Nanobody substitutions against holo-[acyl-carrier-protein] synthase

The target is holo-[acyl-carrier-protein] synthase from unclassified Candidatus Arthromitus.

Target sequence: MIIGIGCDILEICRVESLLEYKGFLNKYFTDNEIYMFNTQKNKKKYVNKIASNLCVKEAFFKSISSSHKLKNFKFKDVEVLRYEDGRPYLNLLNGLKQLNNNVSITISNERDYVVSFIILEN

Starting nanobody, numbered sequentially rather than by an antibody scheme: DVQLVESGGGLVQPGGSLRLSCAASGRTTGLITMGWFRQAPGKEREFVVAIAWDGSTKDAVSLEGRFTISRDNAKNTVYLQINSLRPEDTAVYYCASLLMPGPGEYIDPDDVDYWGQGTLVTVSS

The predicted pose of the binder on its target:
């Protein structure tokens, strides 16, 4: 049964500005995510991956906002990774762990934007 | 690399109104959400109200809509209009800014990326 859905759109060039802020990556991403970003082939792919992960985190929080109070959840509690074939998946941490395996994600990129969609099921 | 400077605090009578200002300087292009927190003596810092880059706002439900935020992007300044002031509103008011919109209806102090130094509002009893 679907218990929540979330969608977000994010302008990719905004990430370039955010990267100029000291501590941005470490505040909003896990070490595993940062490692994944650092393995990208070039700066464009690096920036695109960061934007995609932020977009997914935003969409996820929208998917739970109607059924949960978001008192202590942080961006780092939602870890966004990729399988070998490139498909995205979530690793939900801390107080969100019980939602693991109940979340479906899709990401679509265009030159200037990323959009993501989250379905939360029970 | 971001500085926030509050102004407009002072002594007011109950039932009065006050307008606070917060000017941002430095690397302001990434500040997607700006807002206000307050800290009464002996209390924890609490969320008051915030405004995003698109003009959407969040406010603490317990404030009964007496607090209104607005934003002047050309001046990198946000304003807090406080109406129907009560002695309970006596606090240091802090300007806050975030690089991200925050993960819900409530903004936790730990989500804030930059703080101002605060401006004191005193409502006489």
């Amino acid at each position: 049964m679907i218990i929540g859905i979330g969608c977000d759109i994010l302008e990719i060039c905004r990430v370039e500005s955010l990267l100029e802020y000291k501590g941005f990556l470490n505040k909003y991403f896990t070490d595993n995510e940062i490692y994944m970003f650092n393995t990208q082939k070039n700066k464009k792919k690096y920036v695109n991956k960061i934007a995609s992960n932020l977009c997914v985190k935003e969409a996820f929080f929208k998917s739970i906002s109607s059924s949960h109070k978001l008192k202590n959840f942080k961006f780092k509690d939602v870890e966004v990774l990729r399988y070998e074939d490139g498909r995205p998946y979530l690793n939900l941490l801390n107080g969100l762990k019980q939602l693991n395996n109940n979340v479906s994600i899709t990401i679509s990129n265009e030159r200037d934007y990323v959009v993501s969609f989250i379905i939360l099921e029970n | 690399d971001v500085q926030l400077v509050e102004s407009g605090g002072g002594l007011v009578q109950p039932g009065g109104s006050l307008r606070l200002s917060c000017a941002a300087s430095g690397r302001t292009t990434g500040l997607i959400t700006m807002g206000w927190f307050r800290q009464a003596p002996g209390k924890e810092r609490e969320f008051v109200v915030a405004i995003a880059w698109d003009g959407s706002t969040k406010d603490a439900v317990s404030l009964e809509g007496r607090f209104t935020i607005s934003r002047d992007n050309a001046k990198n300044t946000v304003y807090l209009q406080i109406n129907s002031l009560r002695p309970e509103d006596t606090a240091v008011y802090y300007c806050a800014s975030l690089l991200m919109p925050g993960p819900g209806e409530y903004i936790d102090p730990d989500d804030v990326d930059y703080w101002g130094q605060g401006t004191l509002v005193t409502v006489s009893s």

All structures and binding effects here come from computer modelling, not from measurement.

Trial 1. Q: What does T29Y/P103V/Y114W do to the starting binder, the first parent?

A: It is predicted to be neutral, so the parent stays. In CDR3, Val103 keeps proline's contact with target Phe61 and adds Phe73 and Phe75, while Trp114 rests on target Tyr21 as tyrosine did. In CDR1, Tyr29 reaches target Ser17. Backbone hydrogen bonds to target Arg14, Tyr21 and Lys27 disappear, perhaps cancelling the extra packing.

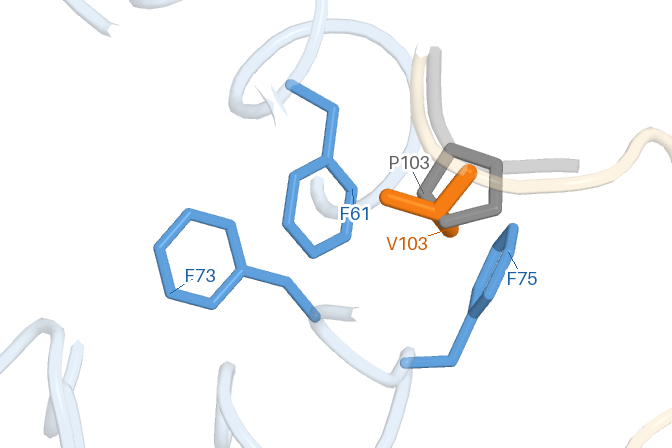
P103V beside target Phe61, Phe73 and Phe75, with the old side chain gray, the new one orange and target residues blue. These views use one predicted model apiece and draw its polar contacts as dashes; some don't hold up in repeat predictions, and the text doesn't count them.

Trial 2. Q: How does L99V/P101Y/D113V compare with the parent?

A: It is predicted to weaken binding and is dropped. In the parent's CDR3, Leu99 lies against target Leu18 and Tyr21, Pro101 meets Glu58, and Asp113 forms a salt bridge with Lys27 and a hydrogen bond with Tyr28. Valine cannot supply those polar bonds, a possible cause, but the variant has no reliable modelled placement.

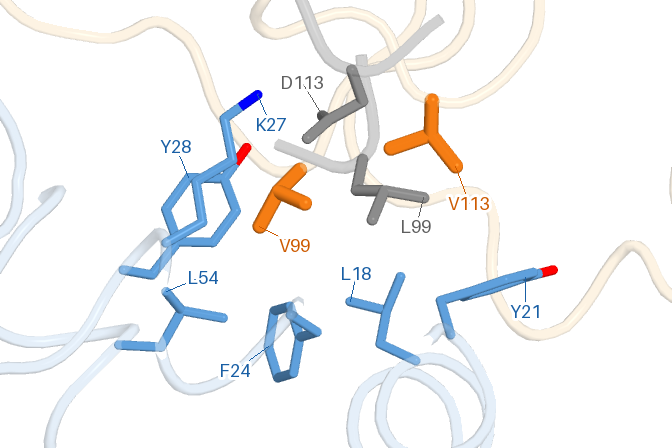
L99V and D113V with target Leu18, Tyr21, Lys27 and Tyr28.

Trial 3. Q: What follows from R27Y/M100K/D110Q?

A: The predicted effect is negative, and the parent stands. The new geometry is uncertain. Tyrosine cannot keep the salt bridge from CDR1 Arg27 to target Glu20, and Lys100 puts a charge where methionine nestles among target Tyr28, Leu54 and Phe75, though Glu58 is also there. Either could cost more than changing Asp110, which only grazes the target.

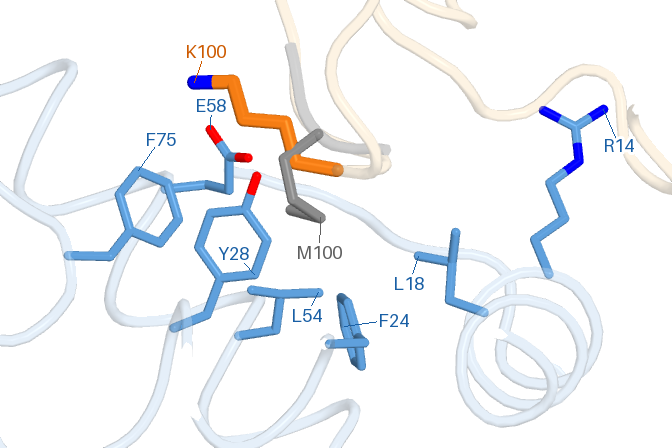
M100K with target Tyr28, Leu54, Glu58 and Phe75.

Trial 4. Q: How does the binder fare with T29A/P101R/D111G?

A: Predicted binding is essentially unchanged, and the parent is kept. Ala29, like threonine, hardly meets target Tyr21, and Arg101 only brushes target Glu58 despite their opposite charges. Gly111 loses the salt bridge to target Lys74 but keeps the backbone hydrogen bond to Lys27, suggesting that this salt bridge is dispensable here.

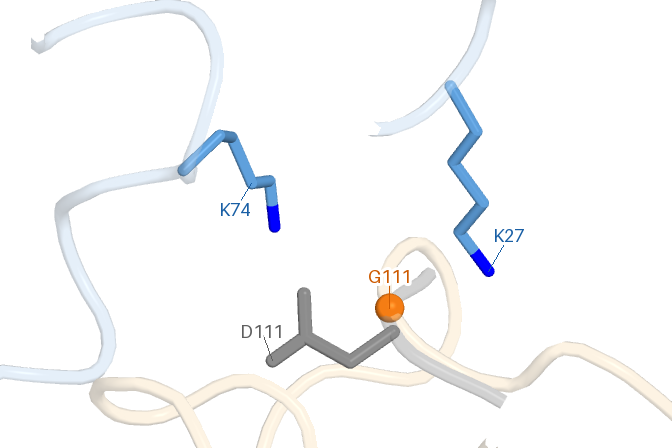
D111G with target Lys27 and Lys74.

Trial 5. Q: What is the effect of L99P/P103I/D110S?

A: These substitutions are predicted to destabilize the complex and are discarded. The model cannot place this binder with confidence. Proline at 99 lacks leucine's reach toward target Leu18 and Tyr21 and restricts a backbone that hydrogen-bonds to Arg14. Ile103, at the contact with target Phe61, or the peripheral Ser110 may also contribute.

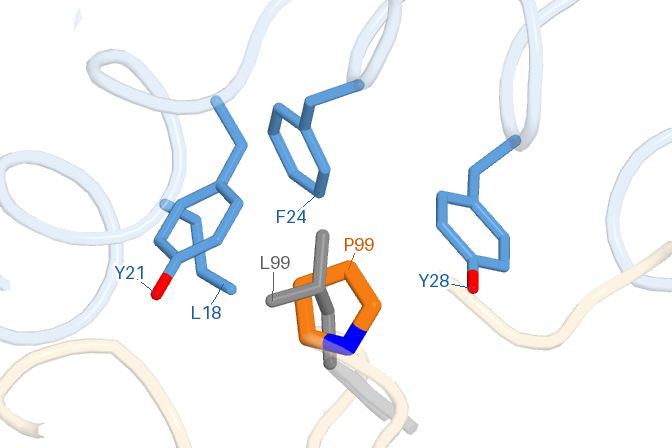
L99P with target Leu18, Tyr21, Phe24 and Tyr28.

Trial 6. Q: What happens with G30W/P101L/D108E?

A: This is a predicted gain and becomes the parent. The substituted residues explain little: Trp30 has no stable contact where glycine hydrogen-bonded to target Tyr21, Leu101 leaves Glu58 and skims Phe75, and Glu108 loses the salt bridge to Lys74. The benefit may be indirect, since binder Leu31 and Trp53 now engage target Arg14, and Leu99 reaches target Phe24.

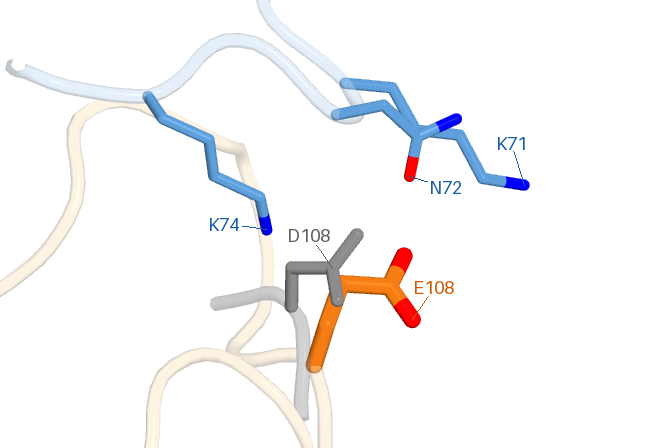
D108E with target Lys71, Asn72 and Lys74.

Trial 7. Q: Where does T29H/P103L/Y106E leave the design?

A: A large loss is predicted, so the parent remains. No dependable structure emerges. Of the three original residues, only Pro103 steadily touches the target, at Phe61 and Phe73. Leucine may fit there poorly, or the new charge at 106 may disturb CDR3.

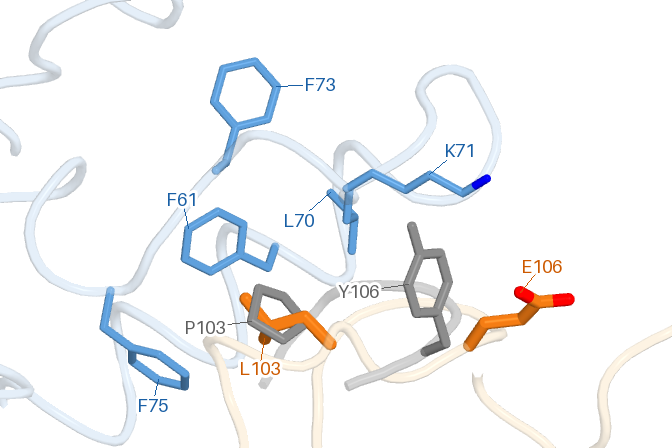
P103L and Y106E with target Phe61, Lys71, Phe73 and Phe75.

Trial 8. Q: What about P103F/E108D/D113L?

A: It is predicted to be strongly deleterious and is rejected. The binder's position is unresolved. Phe103 may be too bulky beside target Phe61 and Phe73, and Leu113 cannot make aspartate's bonds to target Lys27 and Tyr28. Asp108 merely restores the starting residue at a site of light contact.

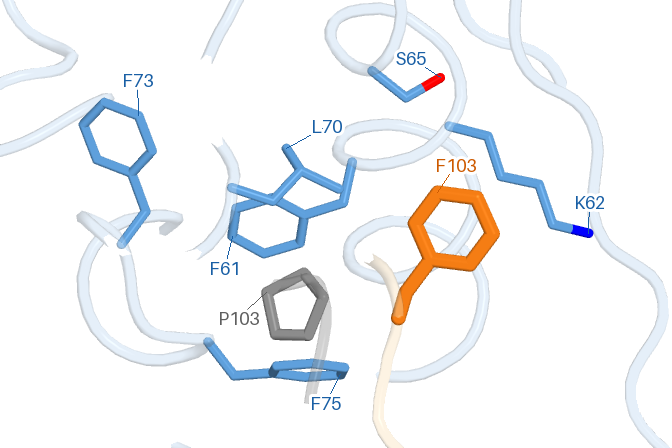
P103F with target Phe61, Lys62, Phe73 and Phe75.

Trial 9. Q: How does T29H/L31I/W53R affect the complex?

A: It is predicted to stabilize the complex and is carried forward. His29 gains a hydrogen bond to target Ser17, while Ile31 and CDR2 Arg53 give up their predecessors' contacts with target Arg14. The binder shifts, and its Trp30 now hydrogen-bonds to Arg14 through the backbone and both bonds to and leans on Ser17. This closer CDR1 fit may explain the gain, though no single substitution can be credited.

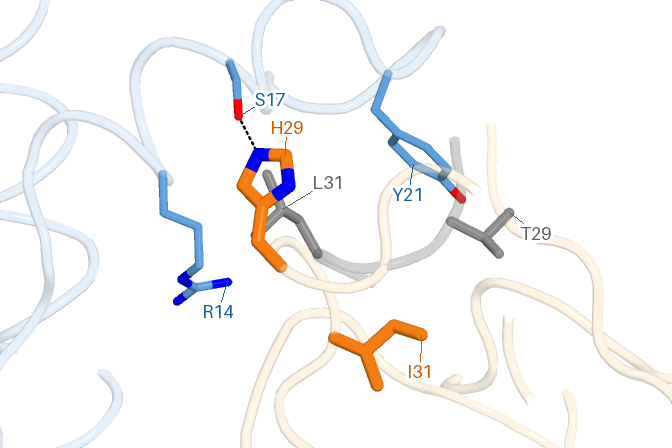
L31I and T29H with target Arg14, Ser17 and Tyr21.

Trial 10. Q: What comes of L99W/L101F?

A: The pair is predicted to weaken binding and is not kept. Trp99 retains leucine's contacts and adds target Phe24 and Tyr28, while Phe101 moves its packing from target Glu58 to Lys62. However, binder His29 and Trp30 both lose their hydrogen bonds to target Ser17. The larger rings may nudge CDR1 out of place.

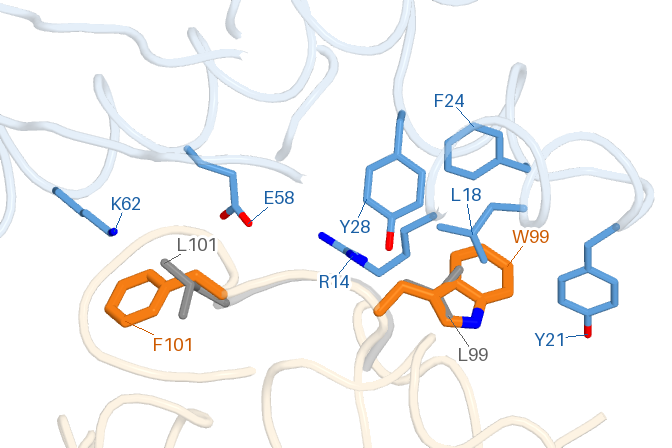
L99W and L101F with target Phe24, Tyr28, Glu58 and Lys62.

Trial 11. Q: How does I32T/R53K/L99Y perform?

A: The predicted effect is strongly negative, leaving the parent in place. Without a trustworthy model of the complex, causes are tentative. Thr32 offers less nonpolar surface than the isoleucine resting on target Arg14, and Tyr99 may crowd target Leu18 and Tyr21. Lys53 conservatively replaces a residue with no lasting contact.

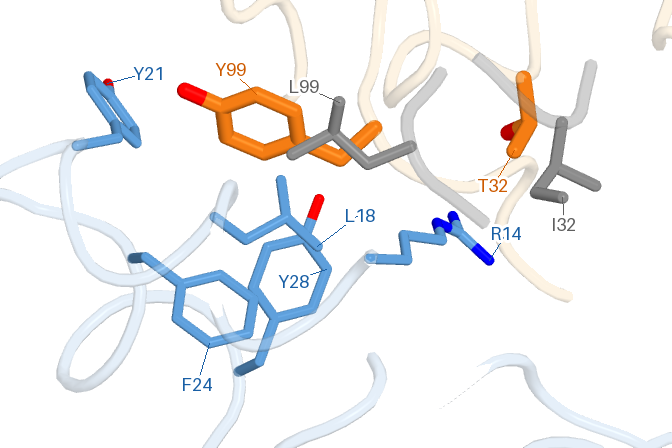
L99Y and I32T with target Arg14, Leu18 and Tyr21.

Trial 12. Q: What does W30I/M100F/D113Y change?

A: It is predicted to be deleterious and is set aside. Trp30 spans target Arg14, Ser17, Leu18, Glu20 and Tyr21, whereas Ile30 holds only Tyr21. Tyr113 still touches target Tyr21 and Lys27 but forfeits aspartate's hydrogen bonds and salt bridge. Phe100 trades target Glu58 for Leu18 and Phe24, and that extra hydrophobic contact apparently cannot compensate.

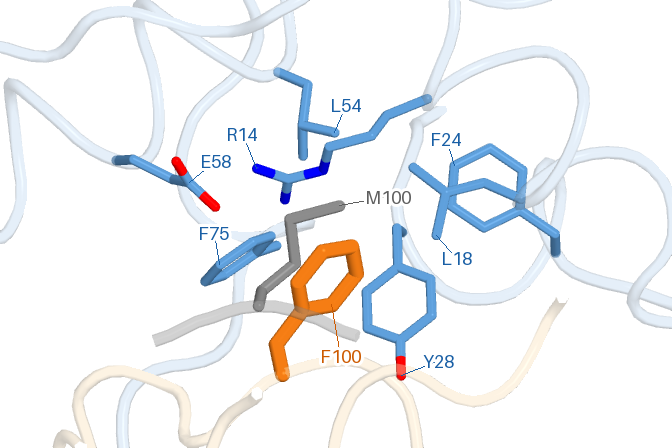
M100F with target Leu18, Phe24, Tyr28, Leu54 and Phe75.

Trial 13. Q: What results from W30D/L99V/E108D?

A: Binding is predicted to weaken sharply, so the parent is retained. Asp30 keeps only the backbone bond to target Arg14. Losing tryptophan's broad cover of that helix, and adding a negative charge near target Glu20, probably hurts. Val99 exchanges target Tyr21 for Tyr28, and Asp108 keeps the salt bridge to Lys74 but no longer reaches Asn72.

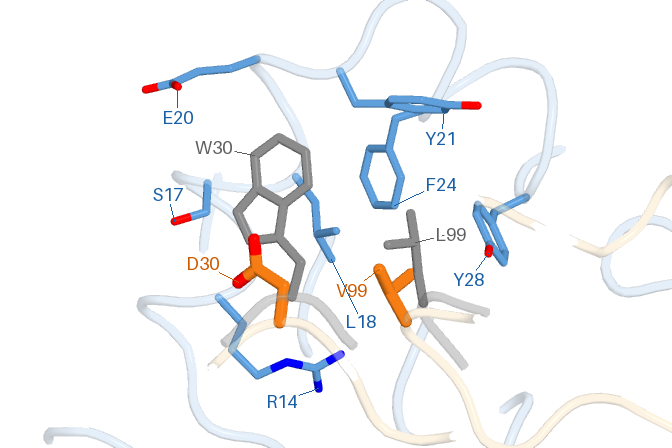
W30D and L99V with target Arg14, Ser17, Leu18, Glu20 and Tyr21.

Trial 14. Q: How does M100V/E108L compare?

A: It is predicted to strengthen binding and becomes the parent. Val100 keeps methionine's contacts with target Tyr28 and Phe75 but not Leu54 or Glu58. Leu108 still lies against target Asn72, without glutamate's hydrogen bond to it or salt bridge to Lys74. These reduced contacts do not explain the gain, though compact, less flexible valine might suit the site.

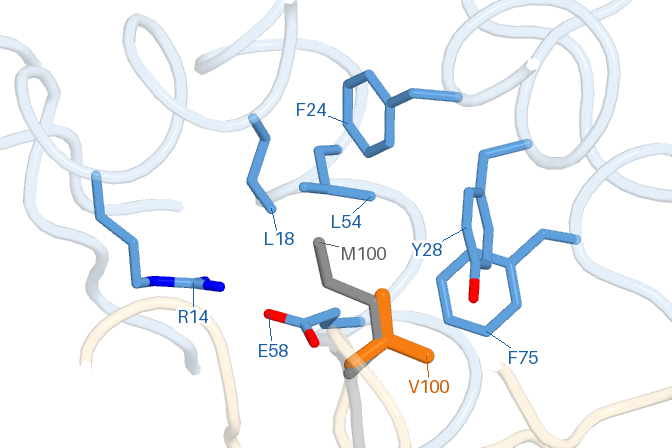
M100V with target Tyr28, Leu54, Glu58 and Phe75.

Trial 15. Q: What does W30I/Y106D/D113W do?

A: The model predicts a large loss, and the parent stays. The bound arrangement is unclear. Ile30 removes the ring covering target Ser17, Leu18, Glu20 and Tyr21, and Trp113 removes the carboxylate that engages target Tyr21, Lys27 and Tyr28. Both seem likelier causes than replacing Tyr106, which scarcely reaches target Asn72.

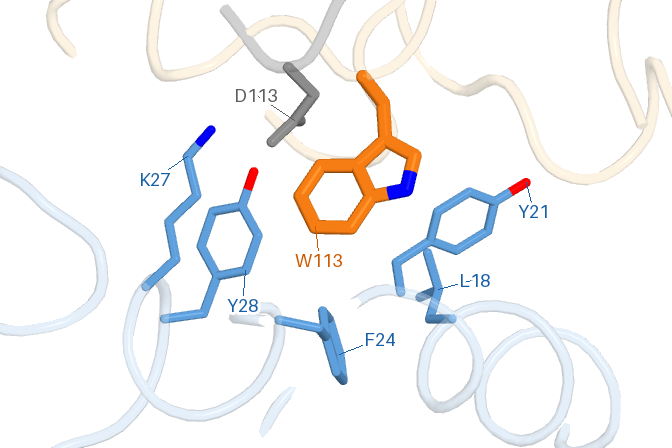
D113W with target Tyr21, Lys27 and Tyr28.

The best design comes from trial 14 and carries T29H/G30W/L31I/W53R/M100V/P101L/D108L. It is predicted to bind far more strongly than the starting nanobody, with a confidently modelled interface.

Final sequence: DVQLVESGGGLVQPGGSLRLSCAASGRTHWIITMGWFRQAPGKEREFVVAIARDGSTKDAVSLEGRFTISRDNAKNTVYLQINSLRPEDTAVYYCASLLVLGPGEYILPDDVDYWGQGTLVTVSS

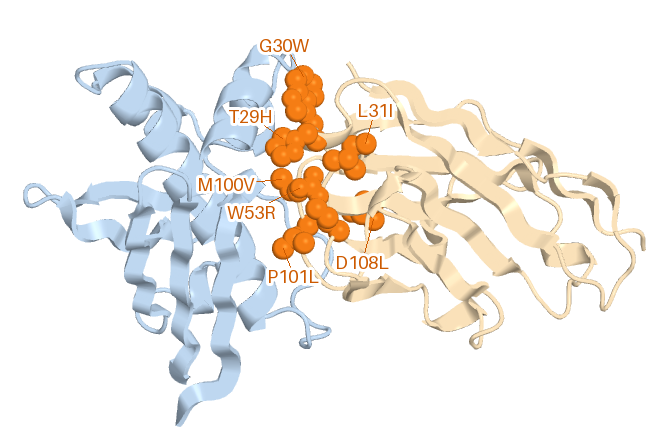
The whole final complex, with the target pale blue, the binder pale orange and side chains that differ from the start as orange spheres.

For this target, the predictions favor a large aromatic residue at binder position 30, covering the surface from target Arg14 to Tyr21, flanked by Arg27 paired with target Glu20 and Ile32 against target Arg14. In CDR3 they favor moderately sized nonpolar side chains: Leu99 on target Leu18 and Tyr21, Val100 on Tyr28 and Phe75, Leu101 by Glu58 and Lys62, and Pro103 against Phe61, Phe73 and Phe75, where valine also appears tolerated. Binder Asp113 supplies the carboxylate for target Tyr21, Lys27 and Tyr28, while salt bridges to target Lys74 seem less important.

The predictions argue against aromatic rings at binder positions 99, 100, 101 and 103, shortening Leu99, lysine at 100, and replacing Trp30 or Asp113. Because every trial combines substitutions, these preferences are inferred from patterns rather than isolated effects.